# Side-chain replacements in a minibinder against a DUF3253 protein

The target was a DUF3253 domain-containing protein from Rhodospirillales.

Target sequence: MNSTANRQDDAEKPSESASLDPVARHILDLLAAAGPGQSLSPDQVAQAFAEPRRKKSDPPDVWRKYMNAVRQQALYLARAGQIVILRRGQAQDPNAPIKGLIRLALPEKKPA

Starting binder sequence: NDERYKKILEEAYKKLSEEAKGYSKEQKIVDVEEQIDKLFESSGESEEFIEVYYLYKDEFFKKFQ

Predicted structure:
């Protein structure tokens, strides 16, 4: 089934990543703009992703529908080594269950 | 339900925000959320608790600046 054809992606990607999900790209763009040592919460990403897609009739909390996608793409990026997921300032293992309030950050000059 | 979690979170946010008086906006948000996460952990780790927090956190911030 070809359900992804025009929903969120296009076949031609004007950005740097050829196969990166638009939500994952947005995470990276926001973190790059914030800079090293800064972090963002998933709701900040979801709100920023939703804003240019917002319709006048949308409720104020429409951004919530992107929260699952933000979480899933953050896990993808963390498993690929491109971001770290923090909980209470501690980097989380992206291959283990992650609970609670998290923040997303660029790797801070990975020790390895 | 959501109303119970909202009340618990609102009261906690108010107290934590007063304890963070004088912090920068960013320091306050990070510190408050770390404490809210501890409350989540001690309150049964319900995903609904987290969802209610995200839904209302901007309201709490404006209310308890």
């Amino acid at each position: 089934m070809n359900s992804t054809a025009n929903r969120q992606d296009d076949a031609e990607k004007p950005s740097e990543s050829a196969s990166l999900d638009p939500v994952a790209r947005h995470i990276l763009d926001l973190l790059a703009a914030a800079g090293p040592g800064q972090s963002l919460s998933p709701d900040q990403v979801a709100q920023a992703f939703a804003e240019p897609r917002r319709k006048k009739s949308d409720p104020p909390d429409v951004w919530r529908k992107y929260m699952n996608a933000v979480r899933q793409q953050a896990l993808y990026l963390a498993r690929a080594g491109q971001i770290v997921i923090l909980r209470r300032g501690q980097a989380q293992d992206p291959n283990a269950p992650i609970k609670g309030l998290i923040r997303l950050a660029l790797p801070e000059k990975k020790p390895a | 339900n959501d109303e119970r979690y909202k009340k618990i979170l609102e009261e906690a946010y108010k107290k934590l925000s007063e304890e963070a008086k004088g912090y920068s906006k960013e320091q306050k948000i990070v510190d408050v959320e770390e404490q809210i996460d501890k409350l989540f952990e001690s309150s049964g780790e319900s995903e609904e608790f987290i969802e209610v927090y995200y839904l209302y956190k901007d309201e709490f911030f404006k209310k308890f600046q």

All structures and outcomes were computed rather than measured, with each effect judged by comparing predicted interfaces.

## 1. D58Y

The D58Y mutant was expected to be a weaker binder than its parent, the starting design. On the binder's third helix, Asp58 had hydrogen-bonded to target Gln47. Tyrosine instead lay against target Pro60, Asp61 and Trp63 and bonded to the Pro60 backbone. These gains apparently did not offset losing the Gln47 bond and contacts elsewhere with target Leu101 and Lys99.

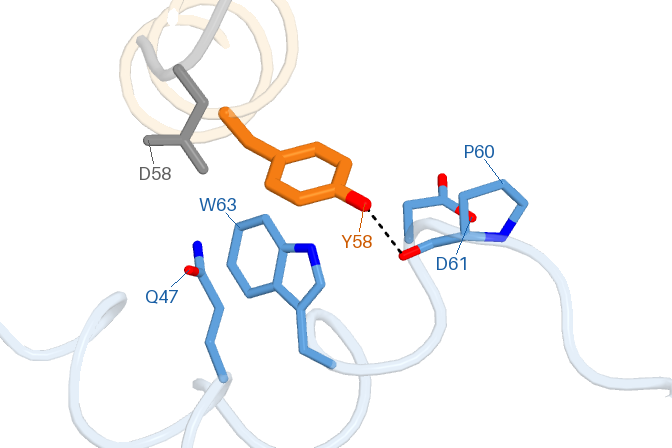
D58Y with target Gln47, Pro60, Asp61 and Trp63, showing the old side chain in gray, the new one in orange and target residues in blue. Only one of the repeated predictions is pictured each time, with dashes for its possible hydrogen bonds; the discussion ignores those that don't recur across predictions.

## 2. D37Q and F40Y

Combining D37Q and F40Y in the second helix gave a much weaker predicted binder. Asp37 had formed salt bridges with target Arg87 and Arg88, which neutral glutamine could not supply, and a backbone hydrogen bond to Arg88 also disappeared. Tyr40 kept phenylalanine's contact with target Gly100 but lost Lys99. The missing charge was a plausible cause, though either replacement could have contributed.

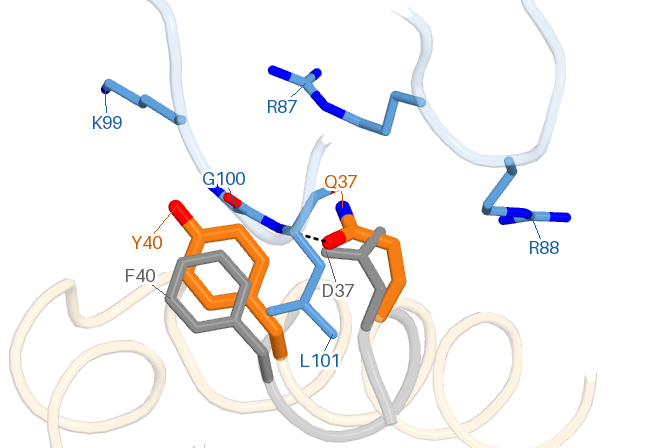
D37Q and F40Y with target Arg87, Arg88, Lys99, Gly100 and Leu101.

## 3. D37E

With D37E alone, the mutant was expected to bind far more weakly. Glutamate kept the salt bridge to target Arg87 and the hydrogen bond to the Leu101 backbone, but lost both polar links to Arg88 and the packing against Leu101. Since the charge was unchanged, the site probably needed aspartate's shorter reach.

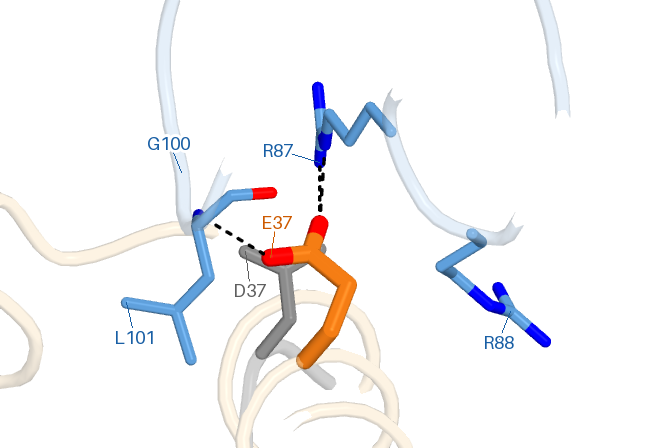
D37E with target Arg87, Arg88, Gly100 and Leu101.

## 4. E33D and E41D

The mutant carrying E33D and E41D was expected to be a stronger binder, and it became the parent. Both replacements shortened acids on the second helix. Asp33 kept the salt bridge to target Arg103 but left Leu101, while Asp41 paired with both target Arg87 and Arg88, where glutamate had reached only Arg88.

Elsewhere, binder Glu47 gained contact with target Lys99 and a hydrogen bond to the Gly100 backbone, and binder Tyr54 reached target Pro42. These additions may have outweighed a few lost packing contacts, although this mutant could not apportion credit between the replacements.

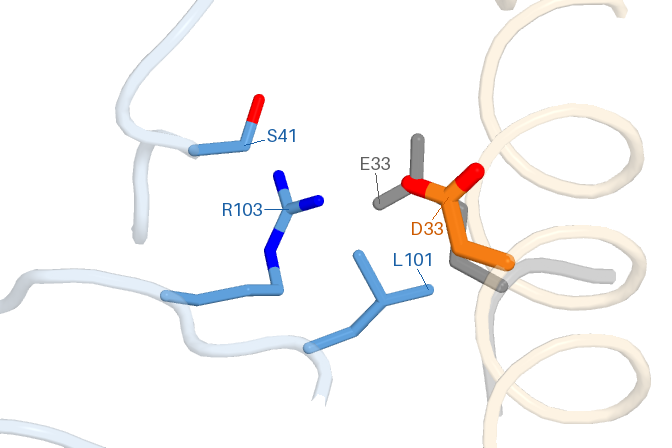
E33D with target Ser41, Leu101 and Arg103.

## 5. E34K and Y54L

A much weaker binder was predicted for E34K with Y54L, and the complex could not be modelled reliably. Binder Glu34 had only grazed target Arg88, whereas Tyr54, on the third helix, had contacted target Pro42, Asp43, Met67 and Leu101 and hydrogen-bonded to the Ile102 backbone. Lysine may have been repelled by the arginine, or leucine may have missed tyrosine's polar tip.

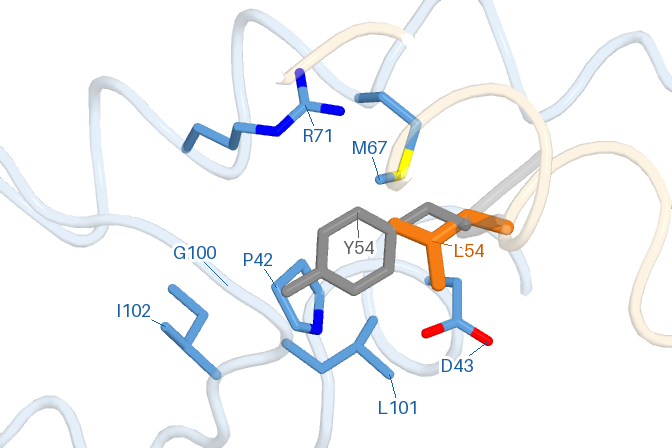
Y54L with target Pro42, Asp43, Met67, Leu101 and Ile102.

## 6. Y54H

Y54H was expected to make a far weaker binder. Histidine still touched target Asp43, Met67 and Leu101, but lost Pro42 and the hydrogen bond to Ile102. The smaller ring seemingly gave up tyrosine's reach without gaining anything in exchange.

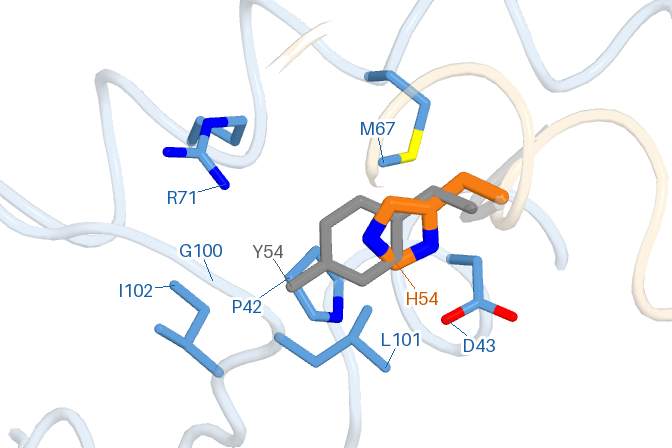
Y54H with target Pro42, Asp43, Met67, Leu101 and Ile102.

## 7. E47D and K57L

Predicted binding fell sharply with E47D and K57L, both in the third helix. The shorter Asp47 stayed against target Lys99 but lost the bond to the Gly100 backbone. Leu57 hardly met target Asp43, with which lysine had formed a salt bridge. Each replacement removed a polar link, so either could have been responsible.

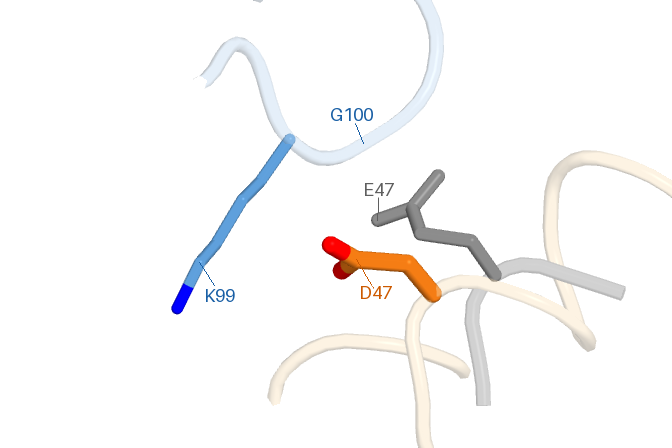
E47D with target Lys99 and Gly100.

## 8. D33T and D37E

Together, D33T and D37E produced a mutant expected to bind much more weakly. Thr33 lost the salt bridge to target Arg103 and found no lasting partner. Glu37 merely rested against target Leu101, with none of aspartate's salt bridges or hydrogen bonds. D37E had already been damaging alone in the earlier parent, so it may have accounted for much of this loss.

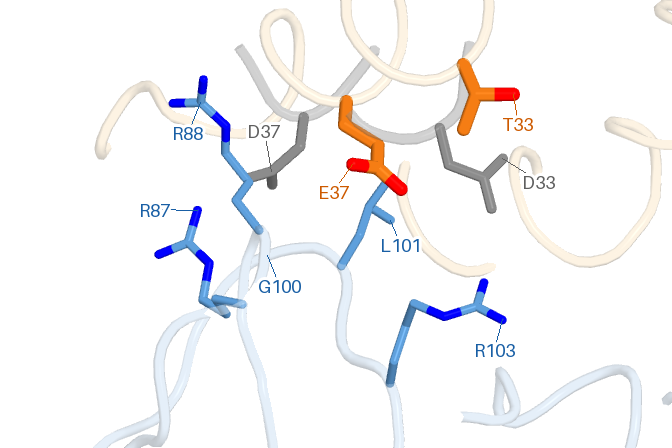
D37E and D33T with target Arg87, Arg88, Leu101 and Arg103.

## 9. Y54D

The Y54D mutant was expected to be a far weaker binder. Aspartate gained a salt bridge to target Arg71, but kept only Met67 among tyrosine's packing partners and sat close to the negative target Asp43. Binder Glu47 also lost its hold on target Lys99 and Gly100. The new ion pair apparently could not cover so many losses.

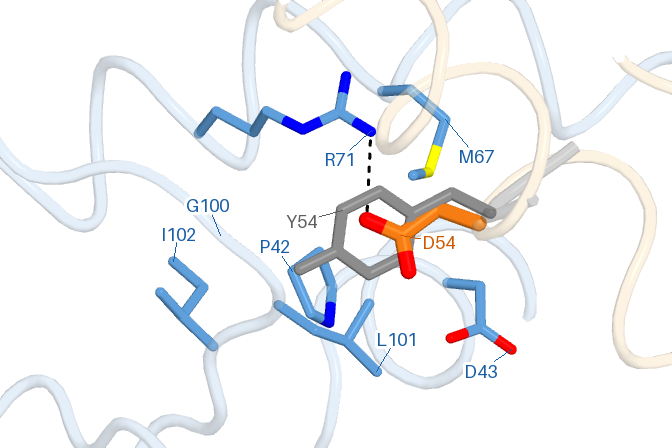
Y54D with target Asp43, Met67, Arg71 and Leu101.

## 10. D37F and Y56D

Pairing D37F with Y56D led to a much weaker predicted binder with no dependable placement on the target. Phenylalanine removed the charge that had engaged target Arg87 and Arg88, while aspartate removed a third-helix ring that had lain against target Arg64. Earlier results cast suspicion on position 37, but the two effects were not separated.

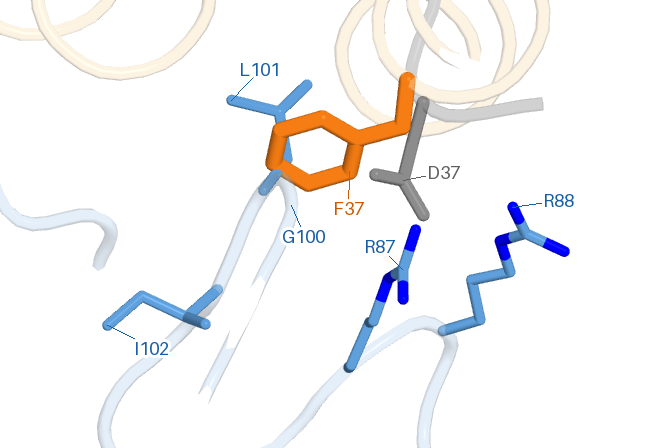
D37F, overlaid on the parent's pose, with target Arg87, Arg88 and Leu101.

## 11. E47W

For E47W, the expectation was a far weaker binder. Tryptophan leaned against target Arg71, giving up glutamate's contact with Lys99 and hydrogen bond to Gly100. Binder Phe40 also left target Gly100, suggesting that the bulky ring disturbed the fit along this loop.

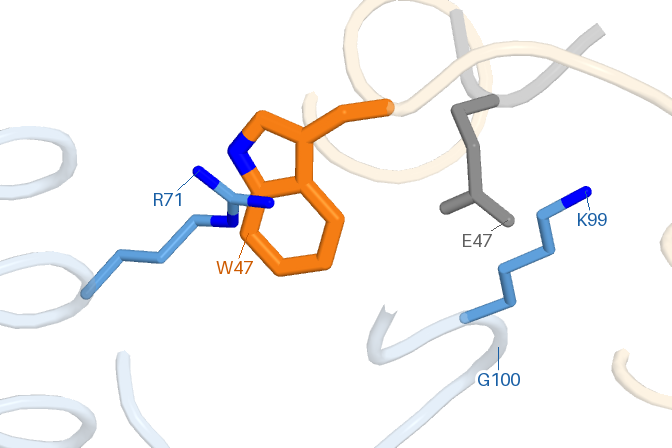
E47W with target Arg71, Lys99 and Gly100.

## 12. Y53V and L55I

The Y53V and L55I mutant was expected to bind far more weakly, and its position on the target was uncertain. In the parent, Tyr53 had rested against target Leu101, and Leu55 had met target Arg64 through packing and a backbone hydrogen bond. Both new side chains branch close to the backbone, which may have strained the third helix or spoiled its packing.

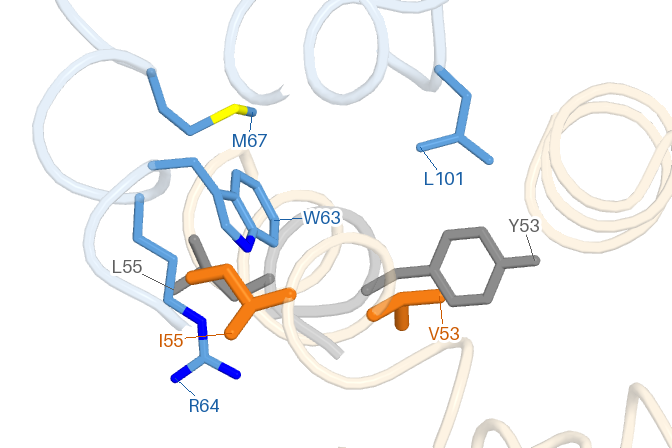
L55I and Y53V with target Trp63, Arg64, Met67 and Leu101.

## 13. Y53M

Y53M alone also gave a much weaker predicted binder, again without a reliable pose. Flexible methionine may have been a poor substitute for the flat ring against target Leu101, although that one contact hardly explained so large an effect.

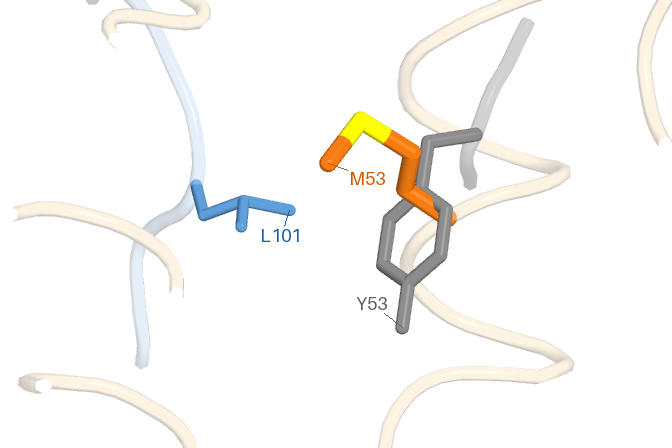
Y53M with target Leu101.

## 14. Y56S

Binding was expected to be far weaker with Y56S, for which no trustworthy complex emerged. Serine was probably too small to cover target Arg64 as tyrosine had. The ring may also have supported the binder's own fold, which the interface contacts could not reveal.

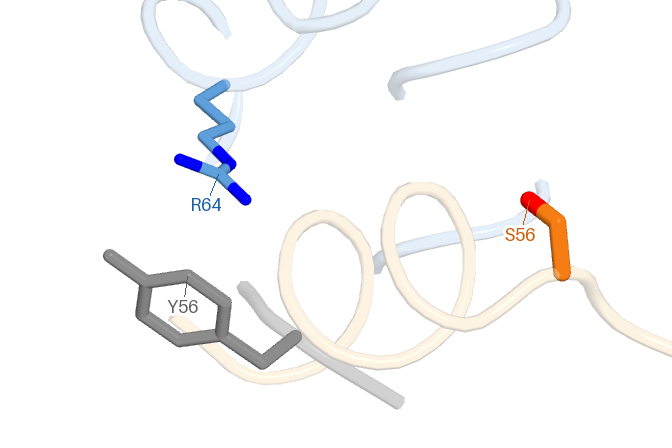
Y56S, overlaid on the parent's pose, with target Arg64.

## 15. Y54E

The Y54E mutant was expected to be about as strong a binder as the parent, and it was not carried forward. Glutamate lost tyrosine's links to target Pro42 and Ile102 and lay near the like-charged Asp43, but formed a salt bridge with Arg71. Unlike aspartate, it also kept contact with both Met67 and Leu101. Its extra carbon plausibly allowed enough packing, alongside the ion pair, to compensate.

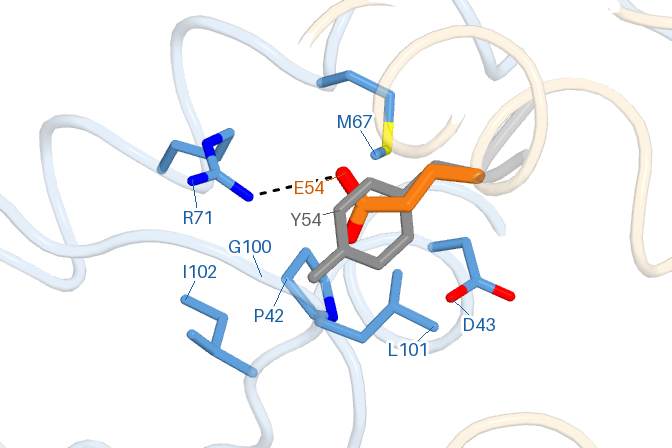
Y54E with target Asp43, Met67, Arg71 and Leu101.

## 16. V30R

V30R yielded a mutant expected to be a stronger binder, which became the new parent. On the second helix, valine had only brushed target Arg103, whereas arginine lay against it. Arginines can stack despite their shared charge, which may have helped. Still, the contacts explained the gain poorly, since like charges drew close and binder Asp33 lost its salt bridge to Arg103.

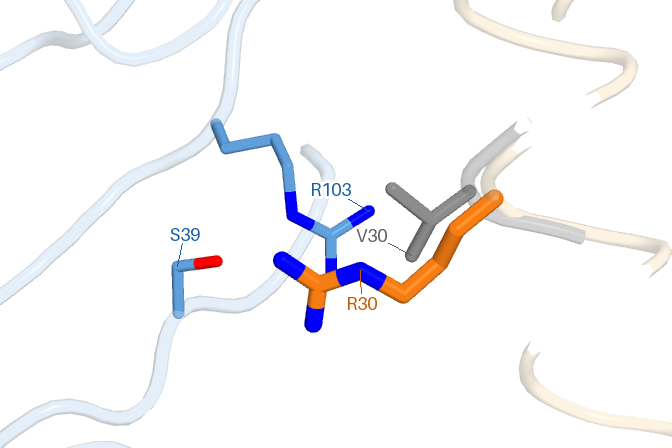
V30R with target Ser39 and Arg103.

## 17. D41E

Restoring glutamate with D41E was expected to make a much weaker binder. Glu41 kept the salt bridge to target Arg88 but lost Arg87, and binder Glu47 came away from target Lys99 and Gly100. This reversed gains seen in the fourth mutant, suggesting that E41D had contributed to that improvement.

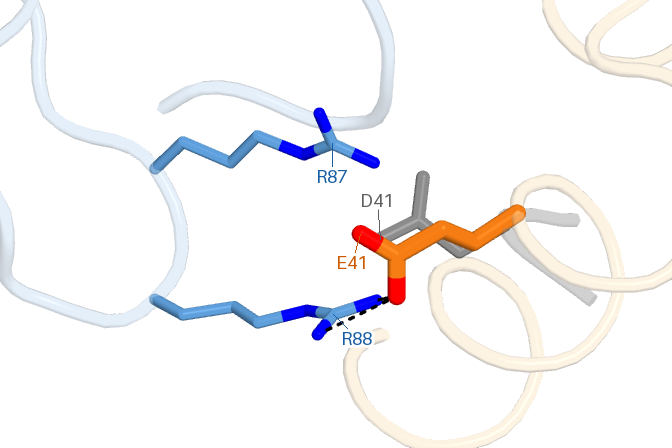
D41E with target Arg87 and Arg88.

## What the predictions favored

The best design carried V30R, E33D and E41D. Its interface was modelled with confidence, and it was expected to be a far stronger binder than the starting design.

Final binder sequence: NDERYKKILEEAYKKLSEEAKGYSKEQKIRDVDEQIDKLFDSSGESEEFIEVYYLYKDEFFKKFQ

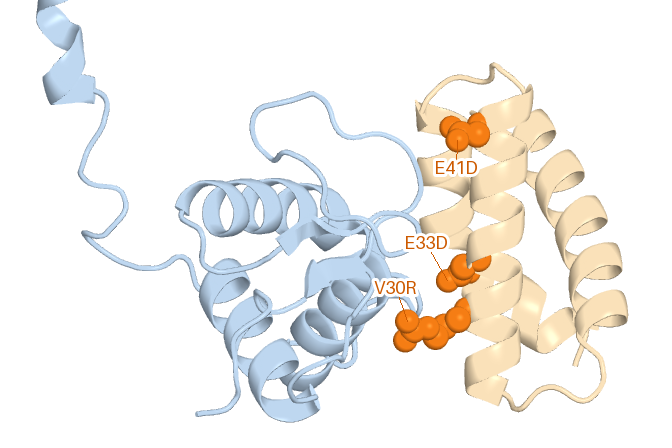
The final complex, with the target in pale blue, the binder in pale orange and side chains that differ from the start as orange spheres.

The predictions favored short acids at binder positions 37 and 41, each pairing with both target Arg87 and Arg88. Even glutamate was costly at either position. Along the target's Lys99 to Leu101 loop, they favored Glu47 for its bond to the Gly100 backbone and Tyr53 against Leu101, with binder Phe40 and Ile50 adding packing.

Binder position 54 suited tyrosine, or a glutamate long enough to pair with target Arg71 while touching Met67 and Leu101. Tyr56 was preferred against target Arg64, and arginine outperformed valine at position 30 beside target Arg103. Aspartate suited position 58 better than tyrosine, while binder Lys57, paired with target Asp43, was never tested alone.

The changes to avoid, by these predictions, were lengthening or neutralizing the two arginine-facing aspartates, putting a bulky ring at position 47, using histidine or aspartate at position 54, and trading the rings at positions 53 and 56 for smaller side chains.